# Designing a minibinder against MraZ

The target is MraZ, a transcriptional regulator from Halothermothrix orenii. Its binding site is largely helical, with strands and loops contributing to a surface of nonpolar, polar and charged residues. Every structure and binding outcome described here is computed rather than measured.

Target sequence: MFMGEYKHNMDSKGRIIIPAKFRSELGDKFVATRGLDHCLFVYPMHEWSKLEKKLTSLPITSKNARTFVRFFFSGATECEFDKQGRISIPSNLREYAELQKEVVIIGLANRIELWSSKRWGGYLDSAEESYEEIAAAMEDLGI

Starting binder, 67 residues: MDEDNLSPEEDEEVKQQGQVYFYIEYGMTPEDLREAAGGKLSYAEVLNFMRRMYFIFLRRAARLAQQ

This is the structural model for those sequences.
């Protein structure tokens, strides 16, 4: 289970240290891919396998929905730690998430997320605006 | 895209996108959400909820693009 928020700098070679607490939960091999809102999602292999199985079983006939799924999977990269507990982020993923130097690493139960510090700040600022819309959607369903 | 002015074809498209969005974000299929809600919701109601959550995401993404 992943919890917490950490900040580390990415080096010029696209490597970043992952907090020791998260490293033990990720295991020896894990998957990084494009997340929503221009961040990266990082899954332990067993969580990745569950996600992959469920997504491929969805009865999706829509062209645009299939394109979305392909975009998510085509960015997926198997990763592992070096001796210093760092991971190398491929350039296509660094470009997608705009990772240059300051990176925020967050735990979200079954995955971690990597955000540029700027985008994380913008996301947090916008979250207040979404709160009322979410409450309205839940009320319309009678939950 | 205007949530309230969708053609039937656009509505079906957005419902499928909503399923993919909700699954990637929350790891839940429509069947999973129905089960979590104790079976009180129809499949159509679940799909509509996922569509509503997807539109909230799209509006947030649009607001962020203006900053």
């Amino acid at each position: 289970m992943f919890m917490g928020e950490y900040k580390h700098n990415m080096d010029s070679k696209g490597r970043i240290i992952i907090p020791a607490k998260f490293r033990s939960e990720l295991g020896d091999k894990f998957v990084a891919t494009r997340g929503l809102d221009h961040c990266l999602f990082v899954y332990p292999m067993h969580e990745w396998s569950k996600l992959e199985k469920k997504l491929t079983s969805l009865p999706i006939t829509s062209k645009n929905a299939r394109t979305f799924v392909r975009f998510f999977f085509s960015g997926a990269t198997e990763c592992e730690f070096d001796k210093q507990g760092r991971i190398s982020i491929p350039s296509n993923l660094r470009e997608y998430a705009e990772l240059q130097k300051e990176v925020v690493i967050i735990g979200l139960a079954n995955r971690i997320e990597l955000w540029s510090s700027k985008r994380w700040g913008g996301y947090l600022d916008s979250a207040e605006e979404s709160y009322e819309e979410i409450a309205a959607a839940m009320e319309d369903l009678g939950i | 895209m205007d949530e309230d002015n969708l053609s039937p074809e656009e509505d079906e498209e957005v419902k499928q996108q909503g399923q993919v969005y909700f699954y990637i974000e929350y790891g839940m299929t429509p069947e999973d959400l129905r089960e979590a809600a104790g079976g009180k919701l129809s499949y159509a109601e679940v799909l509509n909820f996922m569509r509503r959550m997807y539109f909230i995401f799209l509006r947030r993404a649009a607001r962020l693009a203006q900053q």

Each candidate makes one mutation in the reference, meaning the best binder so far. A mutation is carried forward only when its candidate becomes the reference.

## Binder helix 3 and the preceding loop

Problem: What follows from changing alanine 61 to glutamine in helix 3?

Solution: Predicted affinity rises, and this candidate becomes the reference. Alanine only grazes target Asp37, whereas the longer glutamine forms a hydrogen bond with it. Giving that carboxylate an amide partner probably accounts for the gain.

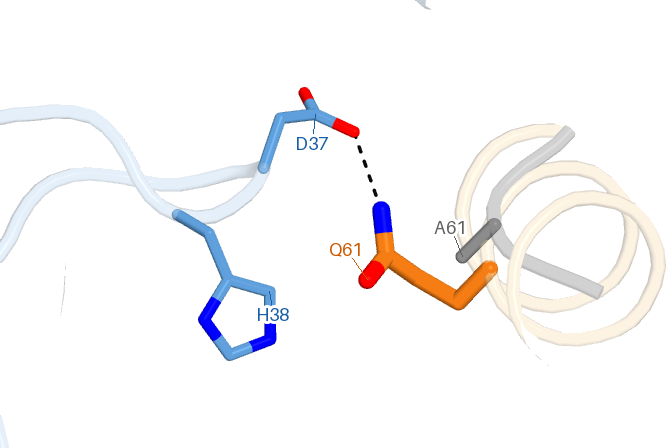
Alanine 61 to glutamine is shown near target Asp37 and His38, with the old side chain gray, the new one orange and target residues blue. Dashes in these pictures mark polar contacts in a single prediction; the description keeps to bonds found in a majority of the models.

Problem: How does arginine 52 to isoleucine, in the same helix, fare?

Solution: It is expected to reduce affinity. Isoleucine still rests against target Ala137 but cannot reproduce arginine's salt bridge with target Asp140, the likely cost. Binder Phe49 also loses target Ala137, while binder Leu41 shifts from target Leu141 to Ile143.

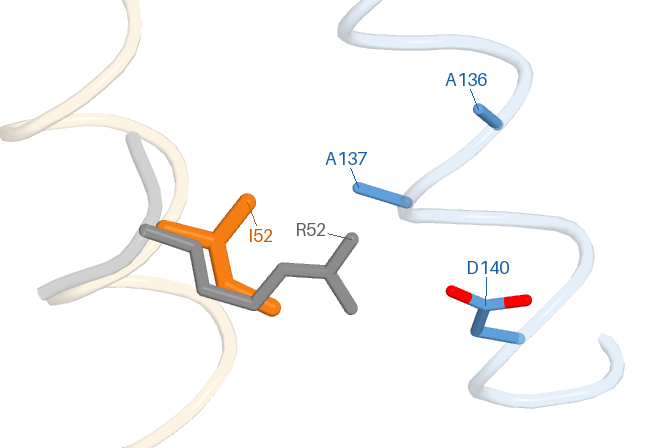
Arginine 52 to isoleucine appears beside target Ala136, Ala137 and Asp140.

Problem: In the loop, what is the effect of leucine 41 to isoleucine?

Solution: The mutation is predicted to be neutral, so the reference keeps leucine. Both isomers lie against target Leu141, suggesting that this nonpolar contact tolerates either branching pattern.

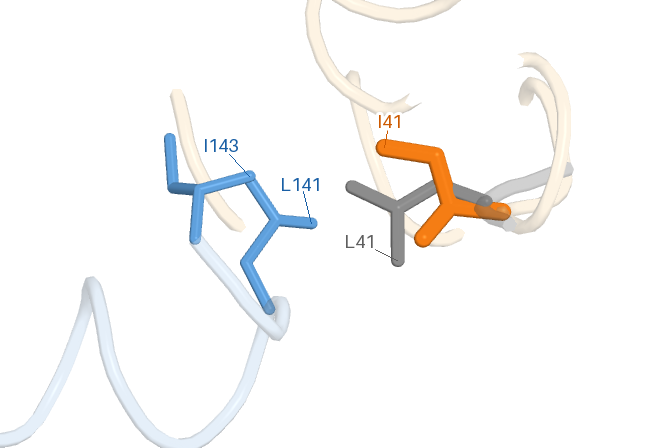
Leucine 41 to isoleucine is drawn with target Leu141 and Ile143.

Problem: What does isoleucine 56 to methionine do in helix 3?

Solution: Predicted affinity falls. Methionine retains target Glu133 and Ile134 but loses Ser130, and binder Arg63 gives up its packing against target Glu129 and its salt bridge to Glu133. The stiffer, branched isoleucine may support this patch better.

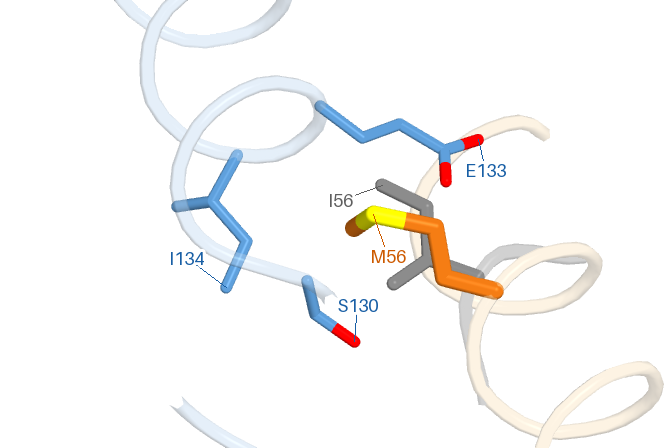
Target Ser130, Glu133 and Ile134 accompany isoleucine 56 to methionine.

## Binder helices 1 and 3

Problem: How does glutamate 13 to aspartate, in helix 1, compare with the reference?

Solution: It is predicted to boost binding and becomes the new reference. Aspartate keeps hydrogen bonds to target Ser62 and Asn64, though not the one to the Asn64 backbone. Binder Gln16 gains a hydrogen bond to target Ser62, and binder Tyr21 and Tyr54 now meet target Phe68. The shorter acid may let the helix settle closer.

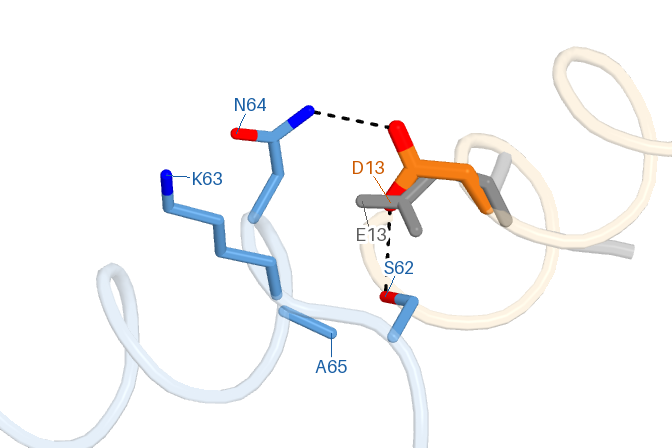
Glutamate 13 to aspartate is shown with target Ser62, Lys63, Asn64 and Ala65.

Problem: Farther along helix 1, what comes of isoleucine 24 to glutamine?

Solution: Predicted affinity is much lower. Isoleucine nestles among target Leu36, Phe41, Leu55 and Phe72, of which glutamine keeps only Phe72. The binder's backbone hydrogen bond to target Arg111 survives, so the likely cause is a polar amide replacing hydrocarbon in a nonpolar pocket.

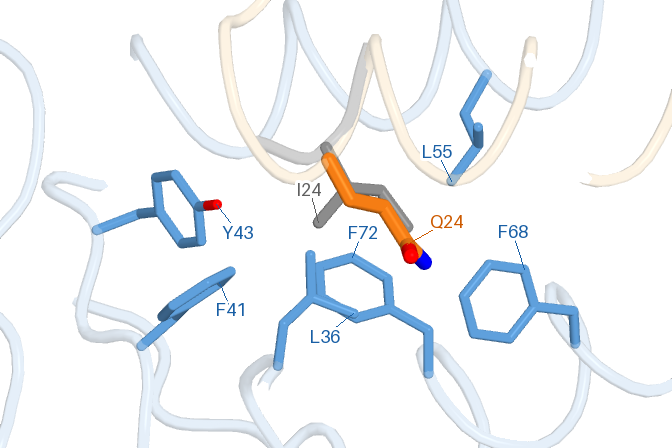
Isoleucine 24 to glutamine appears among target Leu36, Phe41, Leu55 and Phe72.

Problem: Back in helix 3, what happens with glutamine 61 to tyrosine?

Solution: The mutation is predicted to be strongly deleterious. Tyrosine touches target Asp37 and His38, but its hydrogen bond goes to His38 in place of Asp37. Binder Arg60 gains packing with target Ser126, while binder Ile56 and Arg63 lose theirs with target Ser130 and Glu129, respectively. The bulky ring may displace the helix as well as forfeiting the Asp37 bond.

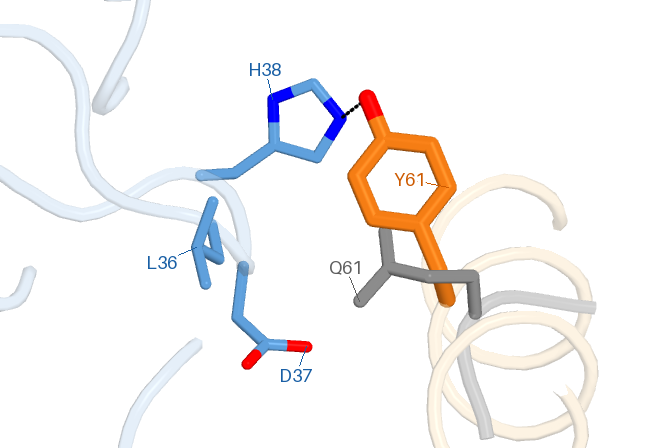
Glutamine 61 to tyrosine is pictured with target Leu36, Asp37 and His38.

Problem: What results from valine 20 to asparagine in helix 1?

Solution: Predicted affinity falls sharply. Valine sits against target Ile60, Phe68 and Val69. Asparagine cannot be placed reliably, so its contacts are unknown, but burying an amide on this nonpolar surface would plausibly cost hydrogen bonds to water without replacing them.

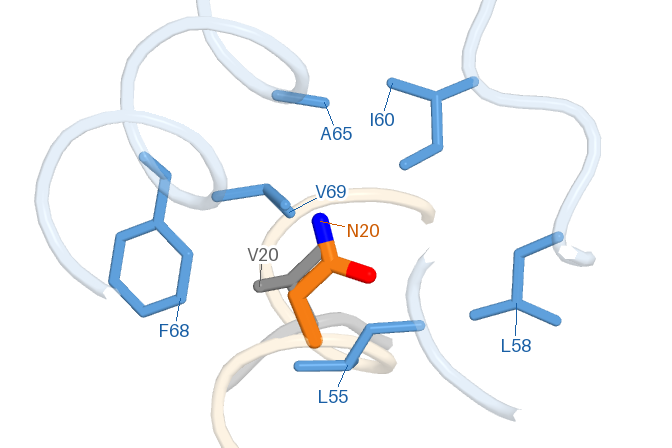
Valine 20 to asparagine is shown near target Ile60, Phe68 and Val69.

Problem: At the same position, how does valine 20 to tyrosine fare?

Solution: It is predicted to diminish binding. Tyrosine keeps valine's partners, adds target Leu55, Leu58 and Ala65, and hydrogen bonds to the target backbone at Leu58 and Pro59. Binder Ile24 also gains target Phe68. However, binder Tyr21 loses that residue, binder Gln16 loses target Ile60 and a hydrogen bond to Ser62, and binder Glu25 approaches the similarly charged target Asp37. These disturbances apparently outweigh the additions.

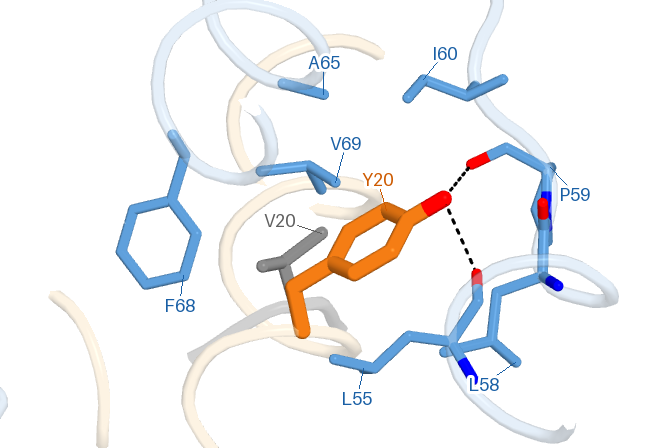
Valine 20 to tyrosine appears with target Leu55, Leu58, Pro59, Ile60, Ala65, Phe68 and Val69.

Problem: Near the end of helix 3, what does arginine 63 to valine do?

Solution: Predicted affinity is lower. Arginine forms salt bridges with target Glu129 and Glu133 and a hydrogen bond with Ser130. Valine makes no lasting contact, presumably because it lacks both the reach and the charge for this acidic patch.

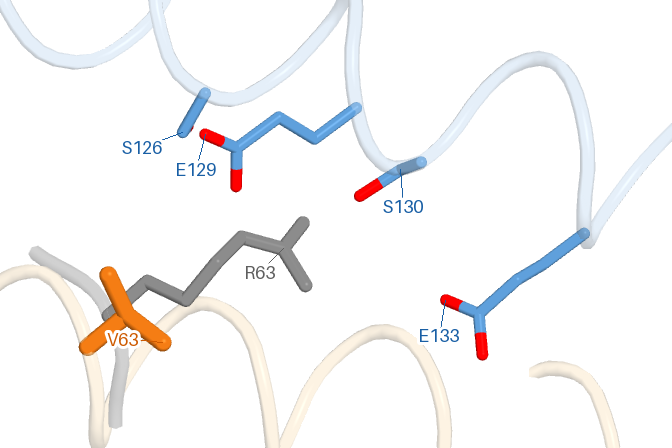
Target Ser126, Glu129, Ser130 and Glu133 are drawn beside arginine 63 to valine.

Problem: What is the outcome of tyrosine 21 to tryptophan in helix 1?

Solution: It is expected to reduce affinity greatly. Both rings contact target Leu36 and Phe68. With tryptophan, binder Glu25 comes near target Asp37, a possible repulsion, while binder Gln61 gains a hydrogen bond to the target Leu36 backbone. These changes do not readily explain so large a loss.

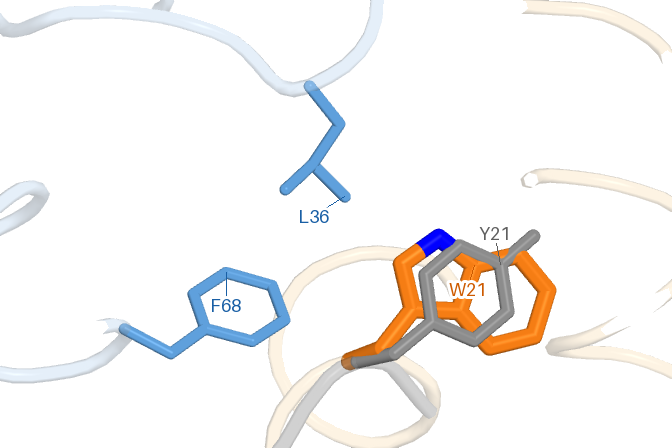
Tyrosine 21 to tryptophan is shown with target Leu36 and Phe68.

Problem: How does arginine 60 to lysine, in helix 3, compare?

Solution: The mutation is predicted to be deleterious. Lysine preserves the salt bridge to target Asp37 and the packing against Tyr123, and binder Gln61 gains a hydrogen bond to the target Leu36 backbone. The contacts leave the result unexplained, although arginine's flat guanidinium group may suit an acid and an aromatic ring better.

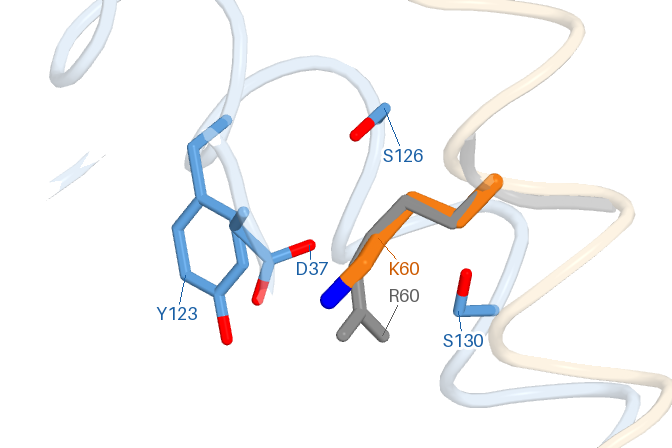
Arginine 60 to lysine appears near target Asp37, Tyr123, Ser126 and Ser130.

Problem: One helical turn away, what follows from isoleucine 56 to alanine?

Solution: Predicted affinity falls. Alanine reaches target Glu133 but no longer Ser130 or Ile134. Since methionine also loses ground here, the position seems to depend on isoleucine's shape as well as its bulk.

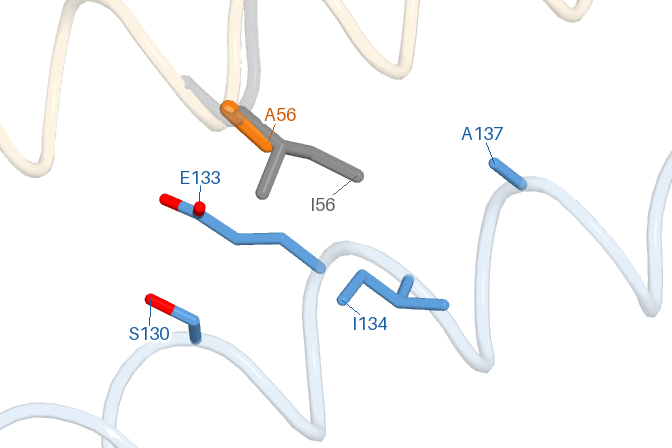
Isoleucine 56 to alanine is pictured with target Ser130, Glu133 and Ile134.

## The binder's C-terminus

Problem: What does glutamine 67 to threonine do at the tip of the chain?

Solution: Predicted affinity is essentially unchanged, and the reference stands. Glutamine only brushes target Gly122 and threonine has no consistent target partner, so there is probably little at stake.

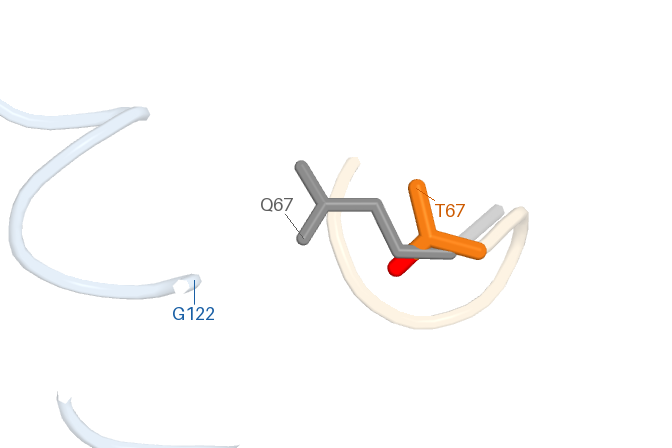
Glutamine 67 to threonine is shown beside target Gly122.

## Around target Lys54 and Leu55

Problem: In binder helix 1, what comes of tyrosine 23 to isoleucine?

Solution: It is expected to enhance affinity, and the candidate becomes the reference. Isoleucine keeps target Lys54 and Leu55 and exchanges Leu51 for Leu58. Target Lys54 gains a hydrogen bond with the backbone of binder Gly27 and a salt bridge with binder Asp32. Binder Ile24 picks up target Phe68, although binder Val20 loses target Ile60. The smaller side chain may allow the surrounding surfaces to close together.

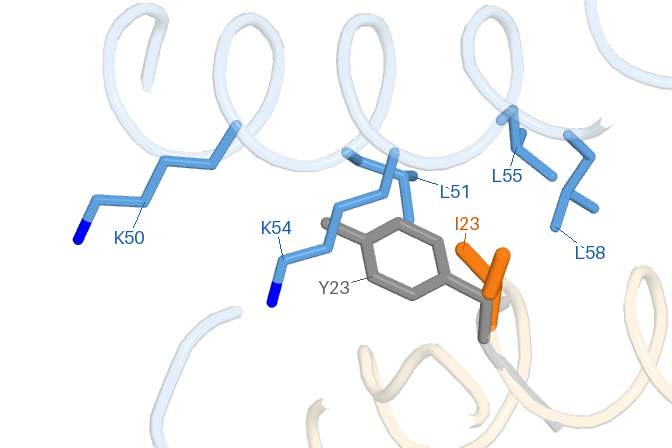
Tyrosine 23 to isoleucine appears with target Lys50, Leu51, Lys54, Leu55 and Leu58.

Problem: What is the effect of aspartate 32 to glutamate in helix 2?

Solution: This mutation is predicted to be neutral and is not carried forward. Either acid forms the salt bridge with target Lys54, whose flexibility probably absorbs the difference in length.

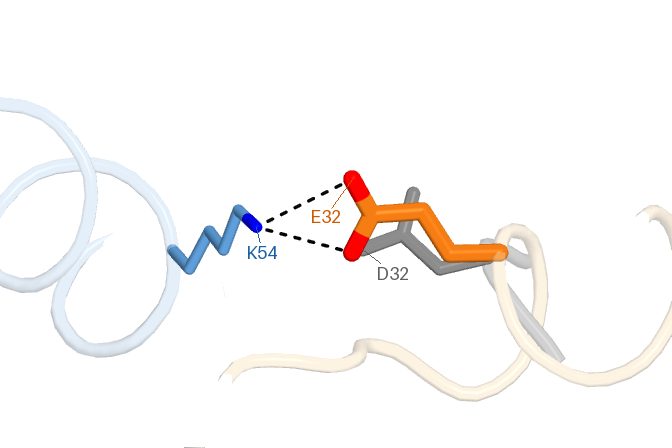
Aspartate 32 to glutamate is drawn with target Lys54.

Problem: How does isoleucine 24 to asparagine fare in helix 1?

Solution: It is predicted to diminish binding severely. Asparagine retains target Leu36 and Phe72, and its backbone still bonds to target Arg111, but it loses Phe41, Leu55 and Phe68. As with glutamine, an amide seems a poor match for this hydrophobic pocket.

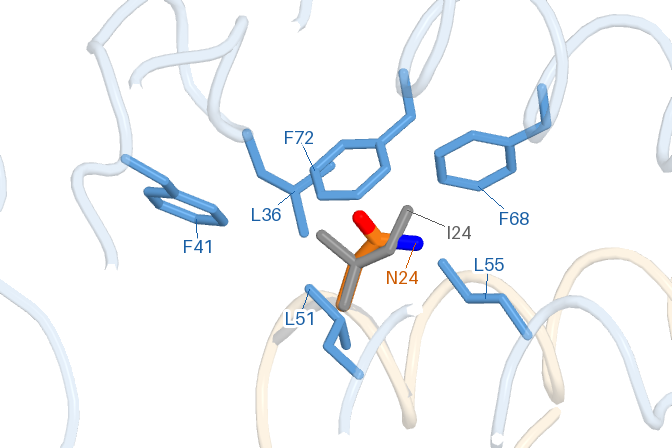
Isoleucine 24 to asparagine is shown among target Leu36, Phe41, Leu55, Phe68 and Phe72.

Problem: In the same helix, what happens with valine 20 to methionine?

Solution: Predicted affinity is lower. Methionine keeps target Phe68 and Val69 and adds Leu58 and Ile60, but binder Tyr54 parts from target Phe68. As with tyrosine at this position, extra bulk may win local contacts at the expense of the wider fit.

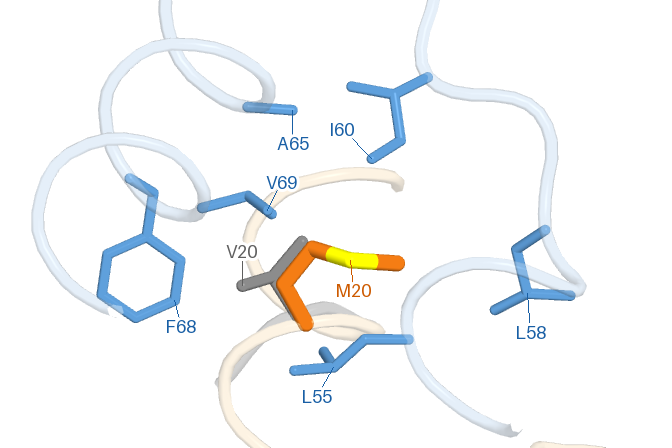
Valine 20 to methionine appears near target Leu58, Ile60, Phe68 and Val69.

## The whole interface

The best design combines alanine 61 to glutamine, glutamate 13 to aspartate and tyrosine 23 to isoleucine. Its predicted affinity is far higher than that of the starting binder, and its interface is modelled with confidence.

Final sequence: MDEDNLSPEEDEDVKQQGQVYFIIEYGMTPEDLREAAGGKLSYAEVLNFMRRMYFIFLRRQARLAQQ

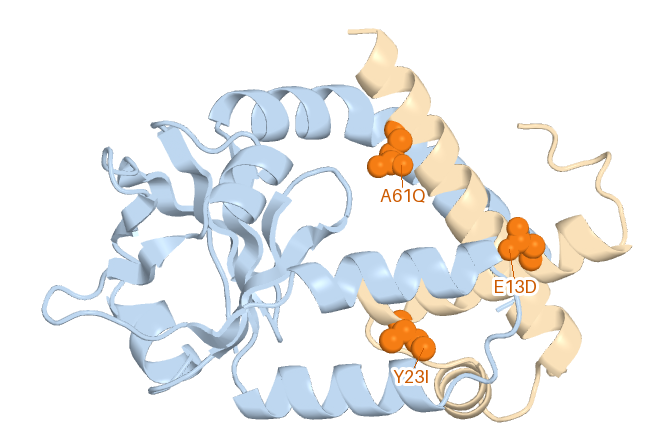
The final complex shows the target in pale blue and the binder in pale orange, with side chains that differ from the start as orange spheres.

On binder helix 1, the predictions favor compact, branched, nonpolar side chains: Val20, Ile23 and Ile24 together cover the target surface around Leu36, Leu55 and Phe68. They also prefer tyrosine to tryptophan at binder position 21, and the shorter acid at position 13, facing target Ser62 and Asn64.

On binder helix 3, they favor arginines at 52, 60 and 63 opposite the target's acidic residues, isoleucine at 56, and glutamine at 61 near target Asp37. Binder positions 32, 41 and 67 tolerate the substitutions tried.

The changes to avoid in the binder, according to these predictions, are amides at 20 or 24, larger side chains at 20, 21 or 61, methionine or alanine at 56, and replacement of those arginines, even by lysine at 60.